Q: What surface does this antibody Fv cover on its target, the Mod subunit of the type III restriction-modification system EcoPI from Campylobacter?
Target: MTALLTTFAVYDGIKLTDEPKRVDLEGYEGYYAQKKLYLINENFNGKNLKALVEKIDSDKEFAPEKIVIYEPSFESSRWRELDEVIKNYANKKNLQISLIARH
Starting heavy and light chains: VH: QVQLVQSGAEVKKPGASVKVSCKASGYTFTSYNIHWVRQAPGQGLEWMGEIRPKDGTTNYNEKFNTRVTMTRDTSTSTVYMELSSLRSEDTAVYYCVLDGGAKLQPGGAYWGQGTTVTVSS VL: DIQLTQSPSFLSASVGDRVTITCSASTSLLLMEWYQQKPGKAPKLLIYTTDKLASGVPSRFSGSGSGTEFTLTISSLQPEDFATYYCHQSLYLPGTFGQGTKLEIK

The two are predicted to dock like this:
């Protein structure tokens, strides 16, 4: 998937041979590797956010400790909503999840 | 199997304290928060607070903040809820609740059997 | 505190009826839960994350909604569905419940 995903993954120390897995969030495609979730595509919405918390809740192999967004793909209100929901959900479930915005 | 077993019914006088226990089994005790919820006779459900067993961190409903204390004992996998300065309106069934999520099973919310606390003169 | 208001507070219906209970929230919520409580027993989770069935819950139960309006539907009411139903949110502290809907079977 794109030079952008590769750039972010390399910055995080993910080897180029360890391709991030695609994650479907109700029609939005994220990318997951080594407890890091990359949200780089446009049009992330509330339906996708609900799917994200559901997947964290139910999928034993999906345990992100870091969620990285490509900030230009997100409206400010949308990523603030994501940040608030993830922080509250993580606290509720006794989890540690960081949200990081990148350019 | 996830199980929450609470201590038995209590009868108390106004001004006393009550301490209800909730023994957890069937999962990793420190992985999930335990909540306390009460229900007065004929009434709805009221959240009292929560405790994180890993480090003992608590969050209390402001309504009870000066009267409630929640503790845990990780060696026995038990949480405790103590309510002080009891009044007749504290008469209720008290539940401990585990919100374990779907990782334990779909809709993994588990409730203790309830502890009836009666406050009467 | 997030207020949850259920409608109706009391409902009487016949076996086989489709029933719908609504829950209105004082602020927009991402997630809603629904509980069933029978007399003398602890509440039982029916619906989590707005529209997912909890383990062992019959498929006649369904949940839906978004924003401030959420619904619980029983598509074909059975005699064992006599109970009080509560909506619940716990994403924001303090966790809060609706006032309950008592469902009576005719």
């Amino acid at each position: 998937m794109t030079a952008l995903l590769t750039t972010f993954a390399v910055y995080d120390g993910i080897k180029l041979t360890d391709e991030p897995k695609r994650v479907d969030l109700e029609g939005y495609e994220g990318y997951y590797a080594q407890k890091k979730l990359y949200l780089i595509n446009e049009n992330f919405n509330g339906k996708n956010l609900k799917a994200l918390v559901e997947k964290i809740d139910s999928d034993k192999e999906f345990a992100p400790e870091k969620i990285v967004i490509y900030e230009p793909s997100f409206e400010s209100s949308r990523w603030r909503e994501l940040d608030e929901v993830i922080k509250n959900y993580a606290n509720k479930k006794n989890l540690q999840i960081s949200l990081i915005a990148r350019h | 199997q996830v199980q929450l077993v609470q201590s038995g019914a209590e009868v108390k006088k106004p001004g006393a304290s009550v301490k209800v226990s909730c023994k957890a089994s069937g999962y990793t005790f420190t992985s999930y928060n335990i909540h306390w919820v009460r229900q007065a006779p004929g009434q709805g459900l009221e959240w009292m607070g929560e405790i994180r067993p890993k480090d003992g961190t608590t969050n209390y409903n402001e309504k009870f903040n000066t009267r409630v204390t929640m503790t845990r004992d990780t060696s026995t996998s038990t949480v405790y809820m103590e309510l002080s300065s009891l009044r007749s309106e504290d008469t209720a069934v008290y539940y401990c609740v585990l919100d374990g999520g779907a990782k334990l099973q779909p809709g993994g919310a588990y409730w203790g059997q309830g502890t009836t606390v009666t406050v009467s003169s | 505190d997030i207020q949850l208001t259920q409608s109706p507070s009391f409902l009487s219906a016949s076996v086989g009826d489709r029933v719908t209970i609504t829950c209105s929230a004082s602020t927009s919520l991402l997630l809603m839960e629904w509980y069933q409580q029978k007399p003398g027993k602890a509440p039982k989770l029916l619906i989590y994350t707005t529209d997912k069935l909890a383990s062992g819950v019959p498929s006649r139960f369904s949940g839906s909604g978004s924003g401030t309006e959420f619904t619980l539907t029983i598509s074909s009411l059975q005699p064992e569905d006599f109970a009080t139903y509560y909506c619940h949110q716990s994403l924001y502290l303090p966790g809060t419940f609706g006032q309950g809907t008592k469902l009576e079977i005719k």

A: It covers two helical stretches, around K50 to S58 and E84 to K93, and the loop residue N94. Numbering is sequential along each chain, not by an antibody scheme. All structures and binding effects here are computed estimates, untested by experiment.

Q: The first candidate mutates heavy D to P at position 99 and G to Q at 101, and light T to V at 49 and L to F at 91. Does it improve complementarity?

A: No, predicted binding is far worse, with no reliable pose. Proline cannot replace heavy D99's salt bridges to target K92 and K93, nor valine light T49's side-chain hydrogen bond to target E54. Either loss could matter, but neither is isolated.

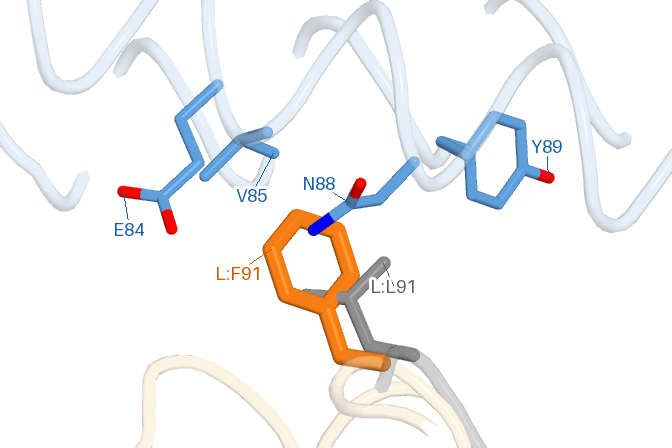
Light L to F at 91, overlaid on the baseline pose near V85, N88 and Y89, with the old side chain gray, the new orange and target residues blue. These views use one predicted model apiece and draw its polar contacts as dashes; the discussion ignores those that don't recur across predictions.

Q: Does light L to F at position 30 compromise recognition?

A: Yes, severely: the prediction finds no convincing pose. This CDR-L1 leucine rests against target L49, K50 and V85, spanning both helices. A rigid ring may fit poorly there in these surroundings.

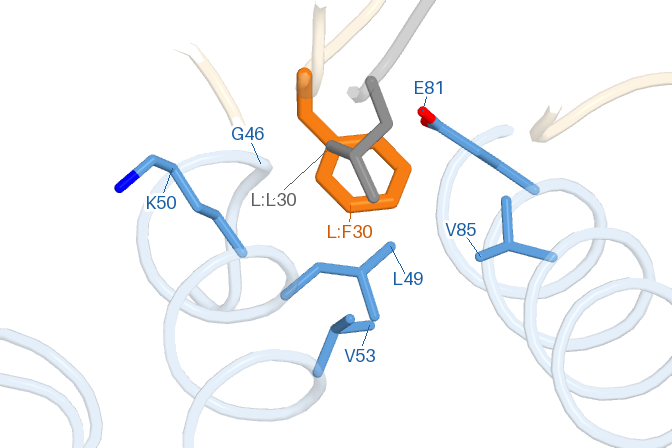
Light L to F at 30, near target L49, K50 and V85.

Q: True or false: mutating light Y to R at position 48, K to N at 52, S to E at 90 and Y to N at 92 weakens binding.

A: True, predicted binding is far weaker, and the pose is uncertain. In the baseline, light S90 hydrogen-bonds to target K92, and light Y92 lies against E84 and N88. The other two only graze the target. Disturbing CDR-L3 is a plausible cause, though unproven.

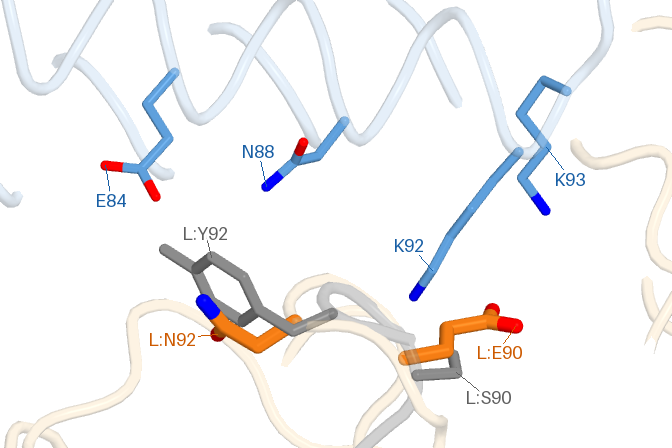
Light S to E at 90 and Y to N at 92, near target E84, N88 and K92.

Q: Is the candidate with heavy R to K at position 52 a worse binder?

A: No, it is predicted to be better, and becomes the baseline. The CDR-H2 arginine leans on target N94, whereas lysine hydrogen-bonds to N91's backbone and side chain. Its compact amine seems to suit that site, outweighing a lost backbone hydrogen bond from heavy A102 to target D57.

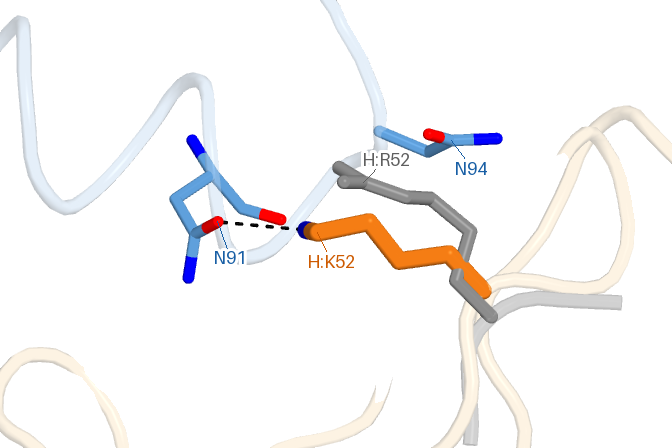
Heavy R to K at 52, near target N91 and N94.

Q: Does complementarity improve with heavy K to R at position 52, K to R at 54 and L to V at 104, plus light L to F at 31?

A: No, modelled binding worsens greatly, leaving no dependable pose. The lysine that bonds to target N91 is gone, and light 31, beside target V53, grows bulkier. The starting design docks with arginine at heavy 52, so that reversal is probably not the whole explanation.

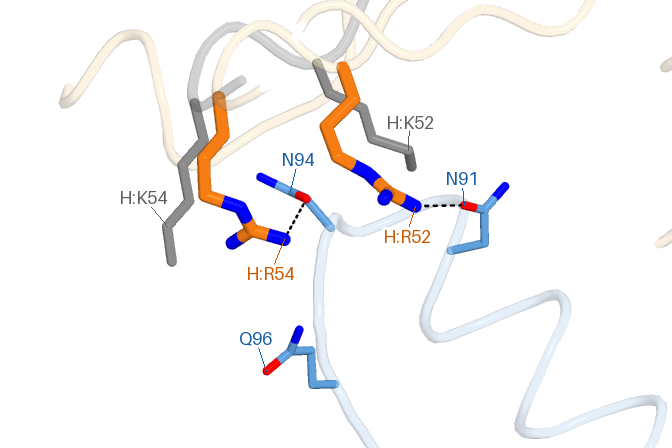
Heavy K to R at 52 and 54, near target N91 and N94.

Q: Is recognition compromised by light L to M at position 31, D to S at 51, L to I at 91 and Y to F at 92?

A: Yes, heavily, and no trustworthy complex is predicted. Serine gives up light D51's salt bridge with target K50, though it also removes a negative charge near E54. The rest reshape side chains touching target V53, V85, N88 and Y89, so the responsibility is unclear.

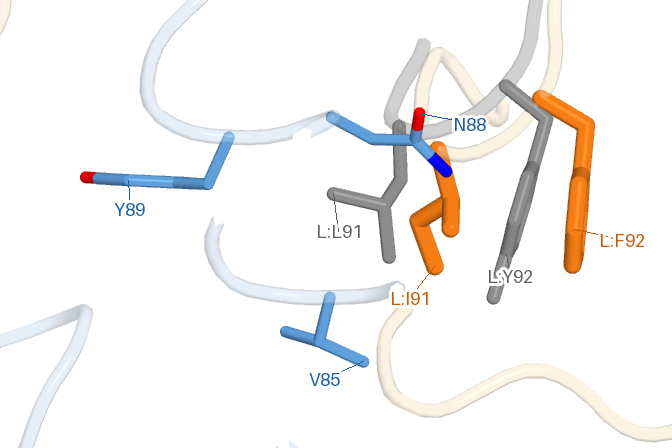
Light L to I at 91 and Y to F at 92, overlaid on the baseline pose near target V85, N88 and Y89.

Q: True or false: light L to N at position 91 loosens binding.

A: True, it is expected to bind far less tightly, with no settled pose. The CDR-L3 leucine nestles against target V85, N88 and Y89. Asparagine is similar in size but polar, suggesting that this patch needs a nonpolar partner.

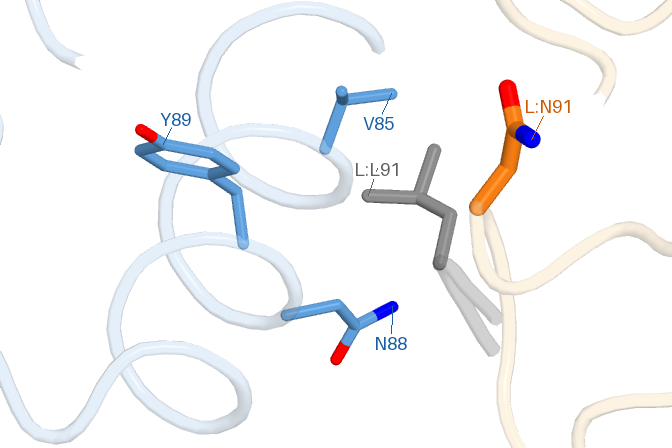
Light L to N at 91, near target V85, N88 and Y89.

Q: Does heavy G to K at position 100 make a worse binder?

A: Yes, it is predicted to be worse. Either residue at this CDR-H3 position only brushes target K93. Heavy K103 gains a hydrogen bond to target F62's backbone, but light L91 loses contact with V85. Adding positive charge near K93, or losing glycine's flexibility, may be the cost.

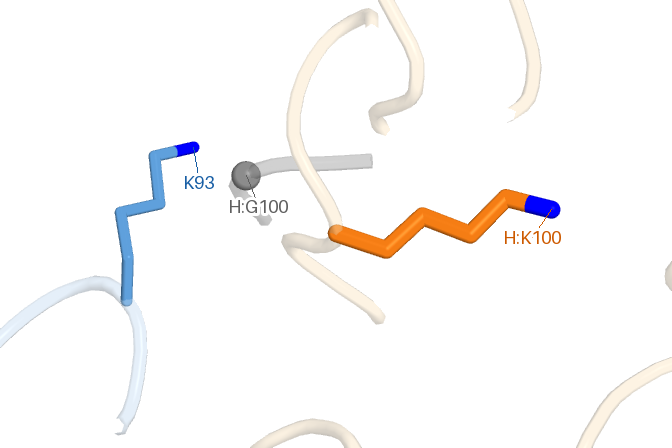
Heavy G to K at 100, near target K93.

Q: Does light L to F at position 31 improve complementarity?

A: No, computed binding worsens. Leucine contacts target V53, and phenylalanine reaches K50 as well, but neighbouring light L30 loses touch with V85. The ring may gain its contact at its neighbour's expense.

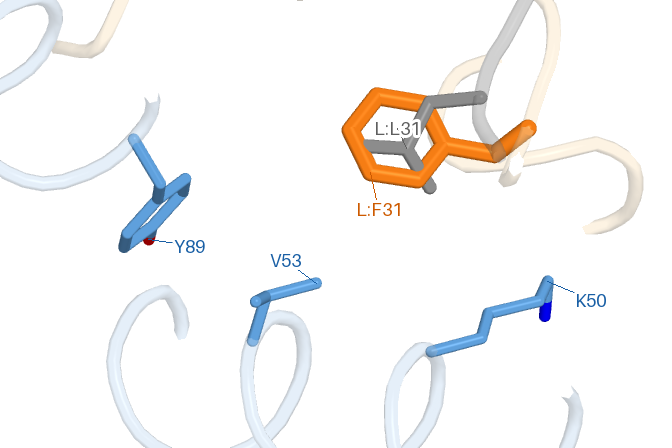
Light L to F at 31, near target K50 and V53.

Q: Is recognition compromised by heavy S to T at position 31, G to M at 101, L to H at 104 and P to V at 106?

A: No, predicted recognition improves greatly, and this becomes the baseline. Heavy G101 has no lasting contact, while methionine lies against target I56, D57, K93 and L95, as suits a flexible, nonpolar chain. Heavy T31 makes a backbone hydrogen bond to N94, which serine only grazes, and heavy A102 regains its bond to D57. Positions 104 and 106 stay without steady contact. Methionine is an appealing explanation, but is not tested alone.

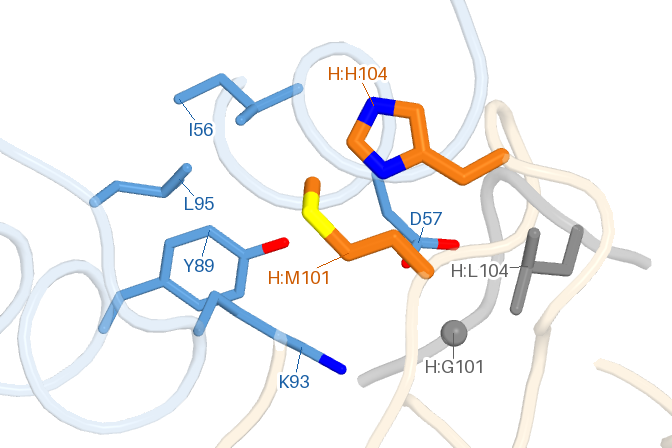
Heavy G to M at 101 and L to H at 104, with target I56, D57, K93 and L95.

Q: True or false: binding weakens with heavy A to R at position 102 and Q to P at 105, plus light L to V at 29 and L to F at 30.

A: False; predicted binding is roughly equal, and the baseline stays. Heavy R102 keeps the backbone-to-backbone bond with target D57. Light F30 keeps leucine's contacts and adds E81, so the ring can fit in this company. Against that, heavy M101 loses contact with I56, and light Y92 its hydrogen bond to E84.

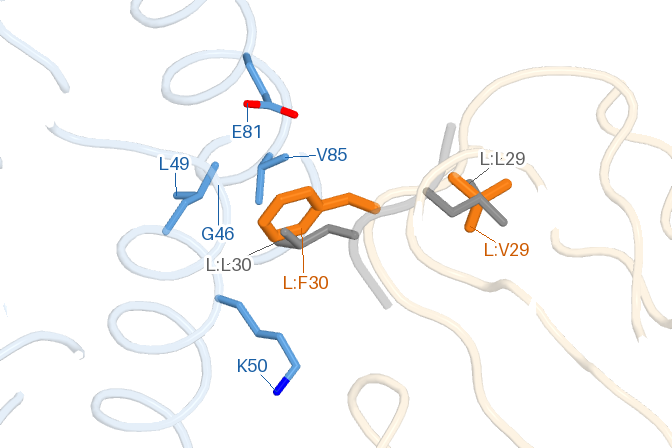
Light L to F at 30 and L to V at 29, with target L49, K50, E81 and V85.

Q: Is binding worse with heavy K to L at position 103, and light L to R at 30, D to F at 51 and S to R at 90?

A: Yes, far worse in the prediction, which yields no credible pose. Leucine cannot mimic heavy K103's side-chain hydrogen bonding to the target backbone around I56 and F62. Light 51 loses its salt bridge, and the arginines land near target K50 and K92, where repulsion may contribute.

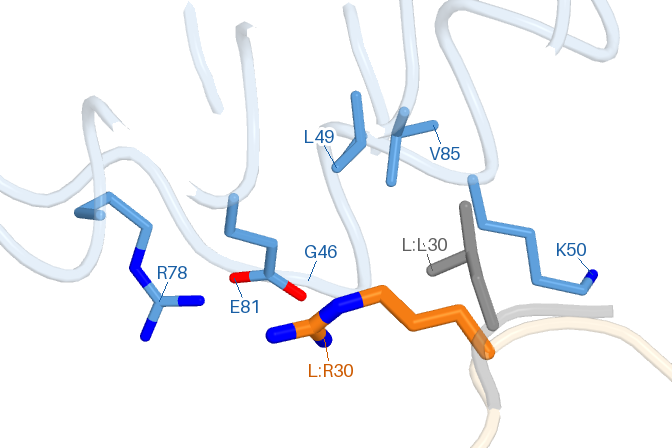
Light L to R at 30, overlaid on the baseline pose near target L49, K50 and V85.

Q: Does complementarity improve with heavy T to S at position 31 and A to S at 102, plus light T to V at 49 and K to D at 52?

A: No, predicted binding worsens sharply, without a reliable pose. The heavy positions bond through their backbones, which serine could preserve. Light V49 and D52 place a nonpolar group and a negative charge near target E54, possibly unfavorably, but the contacts do not settle the cause.

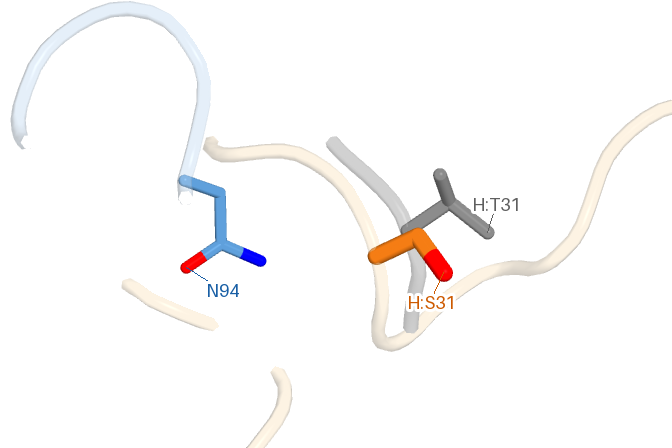
Heavy T to S at 31, overlaid on the baseline pose near target N94.

Q: On the current baseline, does light L to F at position 30 alone compromise recognition?

A: Yes, badly, according to the prediction. The ring keeps target K50 but trades G46, L49 and V85 for V53. The pose shifts, and heavy T30 and A102 lose hydrogen bonds to N94 and D57. Tolerance of this ring apparently depends on accompanying mutations.

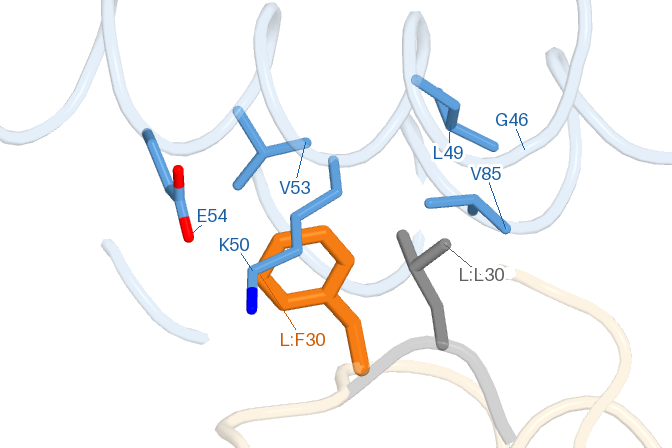
Light L to F at 30, near target K50, V53 and V85.

Q: True or false: binding is less tight with heavy K to H at position 52, and light Y to S at 48, T to K at 49 and L to Q at 91.

A: True, modelled binding is far weaker. Light K49 gains a salt bridge with target D57, but heavy H52 bonds to N94 instead of N91. Light Q91 no longer rests against N88 and Y89, and light L30 leaves K50 and V85. These losses seem to outweigh the gains.

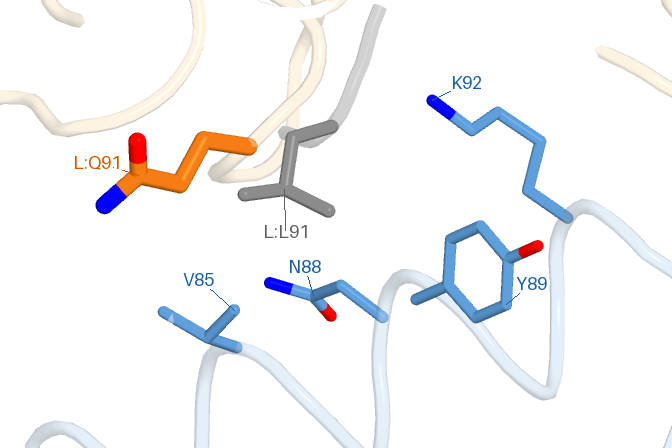
Light L to Q at 91, near target V85, N88 and Y89.

Q: Does the candidate with heavy K to A at position 52, and light L to K at 30, Y to L at 48 and S to P at 90, bind worse?

A: Yes, it is expected to be much worse, and its placement is uncertain. Alanine and proline lack the groups that hydrogen-bond to target N91 and K92, while lysine brings charge to a largely nonpolar site. Any could contribute.

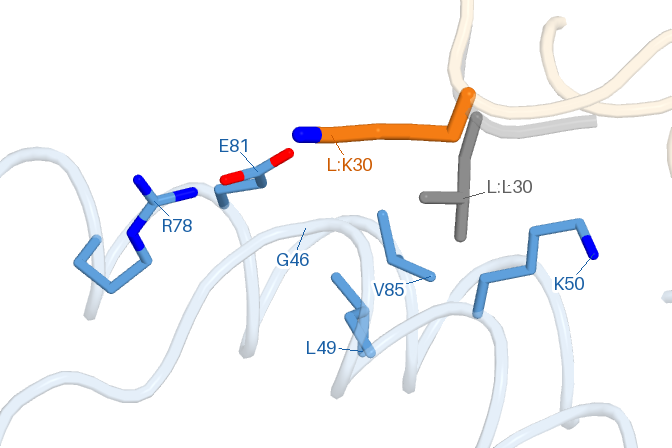
Light L to K at 30, overlaid on the baseline pose near target L49, K50 and V85.

Q: Does complementarity improve with heavy G to Y at position 100, and light L to V at 91, Y to I at 92 and L to Y at 93?

A: No, computed binding is far worse, with no convincing pose. Tyrosine may crowd heavy 100, whose backbone bonds to target K93. Valine shortens light 91's reach, and isoleucine removes light Y92's hydroxyl, a partner for target E84. Their separate effects are unknown.

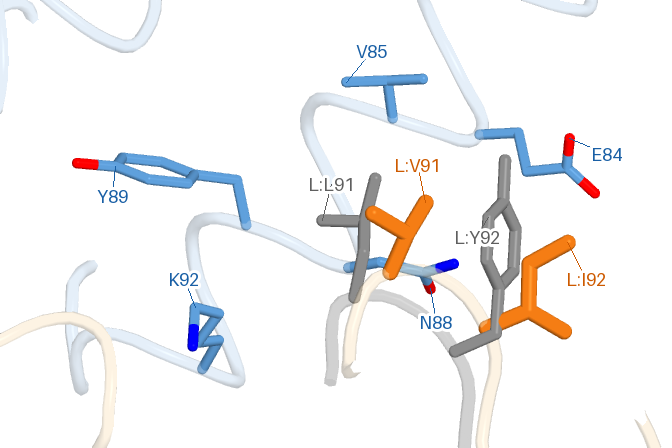
Light L to V at 91 and Y to I at 92, overlaid on the baseline pose near target E84, V85, N88 and Y89.

Q: Which design is best overall?

A: The one carrying heavy S to T at position 31, R to K at 52, G to M at 101, L to H at 104 and P to V at 106, with the light chain unchanged. It is predicted to bind far better than the start, with a confidently modelled interface.
Final sequences: VH: QVQLVQSGAEVKKPGASVKVSCKASGYTFTTYNIHWVRQAPGQGLEWMGEIKPKDGTTNYNEKFNTRVTMTRDTSTSTVYMELSSLRSEDTAVYYCVLDGMAKHQVGGAYWGQGTTVTVSS VL: DIQLTQSPSFLSASVGDRVTITCSASTSLLLMEWYQQKPGKAPKLLIYTTDKLASGVPSRFSGSGSGTEFTLTISSLQPEDFATYYCHQSLYLPGTFGQGTKLEIK

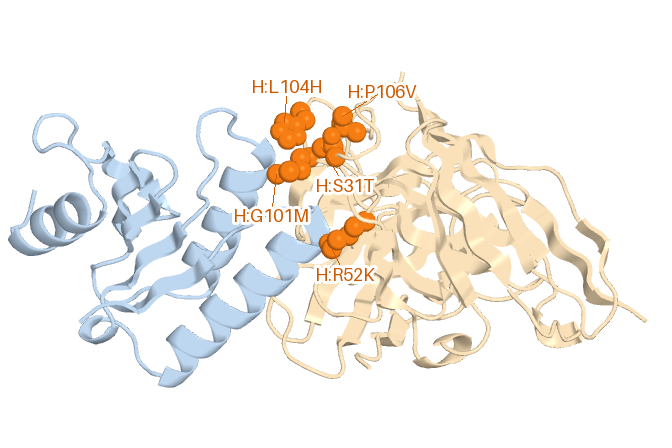
The final complex, with the target pale blue, the binder pale orange and side chains that differ from the start as orange spheres.

Q: What does this target want from a binder?

A: The predictions favor leucines at light 30, 31 and 91, covering the helical surface around target L49, V53, V85 and Y89. They favor lysine at heavy 52 for hydrogen bonding to N91, and glycine at heavy 100. Methionine at heavy 101 reaches I56 and L95, though its support comes from a combined change.

The best model also pairs acidic heavy D99, light E33 and light D51 with target lysines 50, 92 and 93. Heavy K103 and light S90 and Y92 supply hydrogen bonds, while the backbones of heavy 30, 31 and 102 hold N94 and D57. None of these is probed alone.

The predictions argue against lone phenylalanine substitutions at light 30 or 31, a polar residue at light 91 and lysine at heavy 100. An added contact is of little use if it displaces those already there.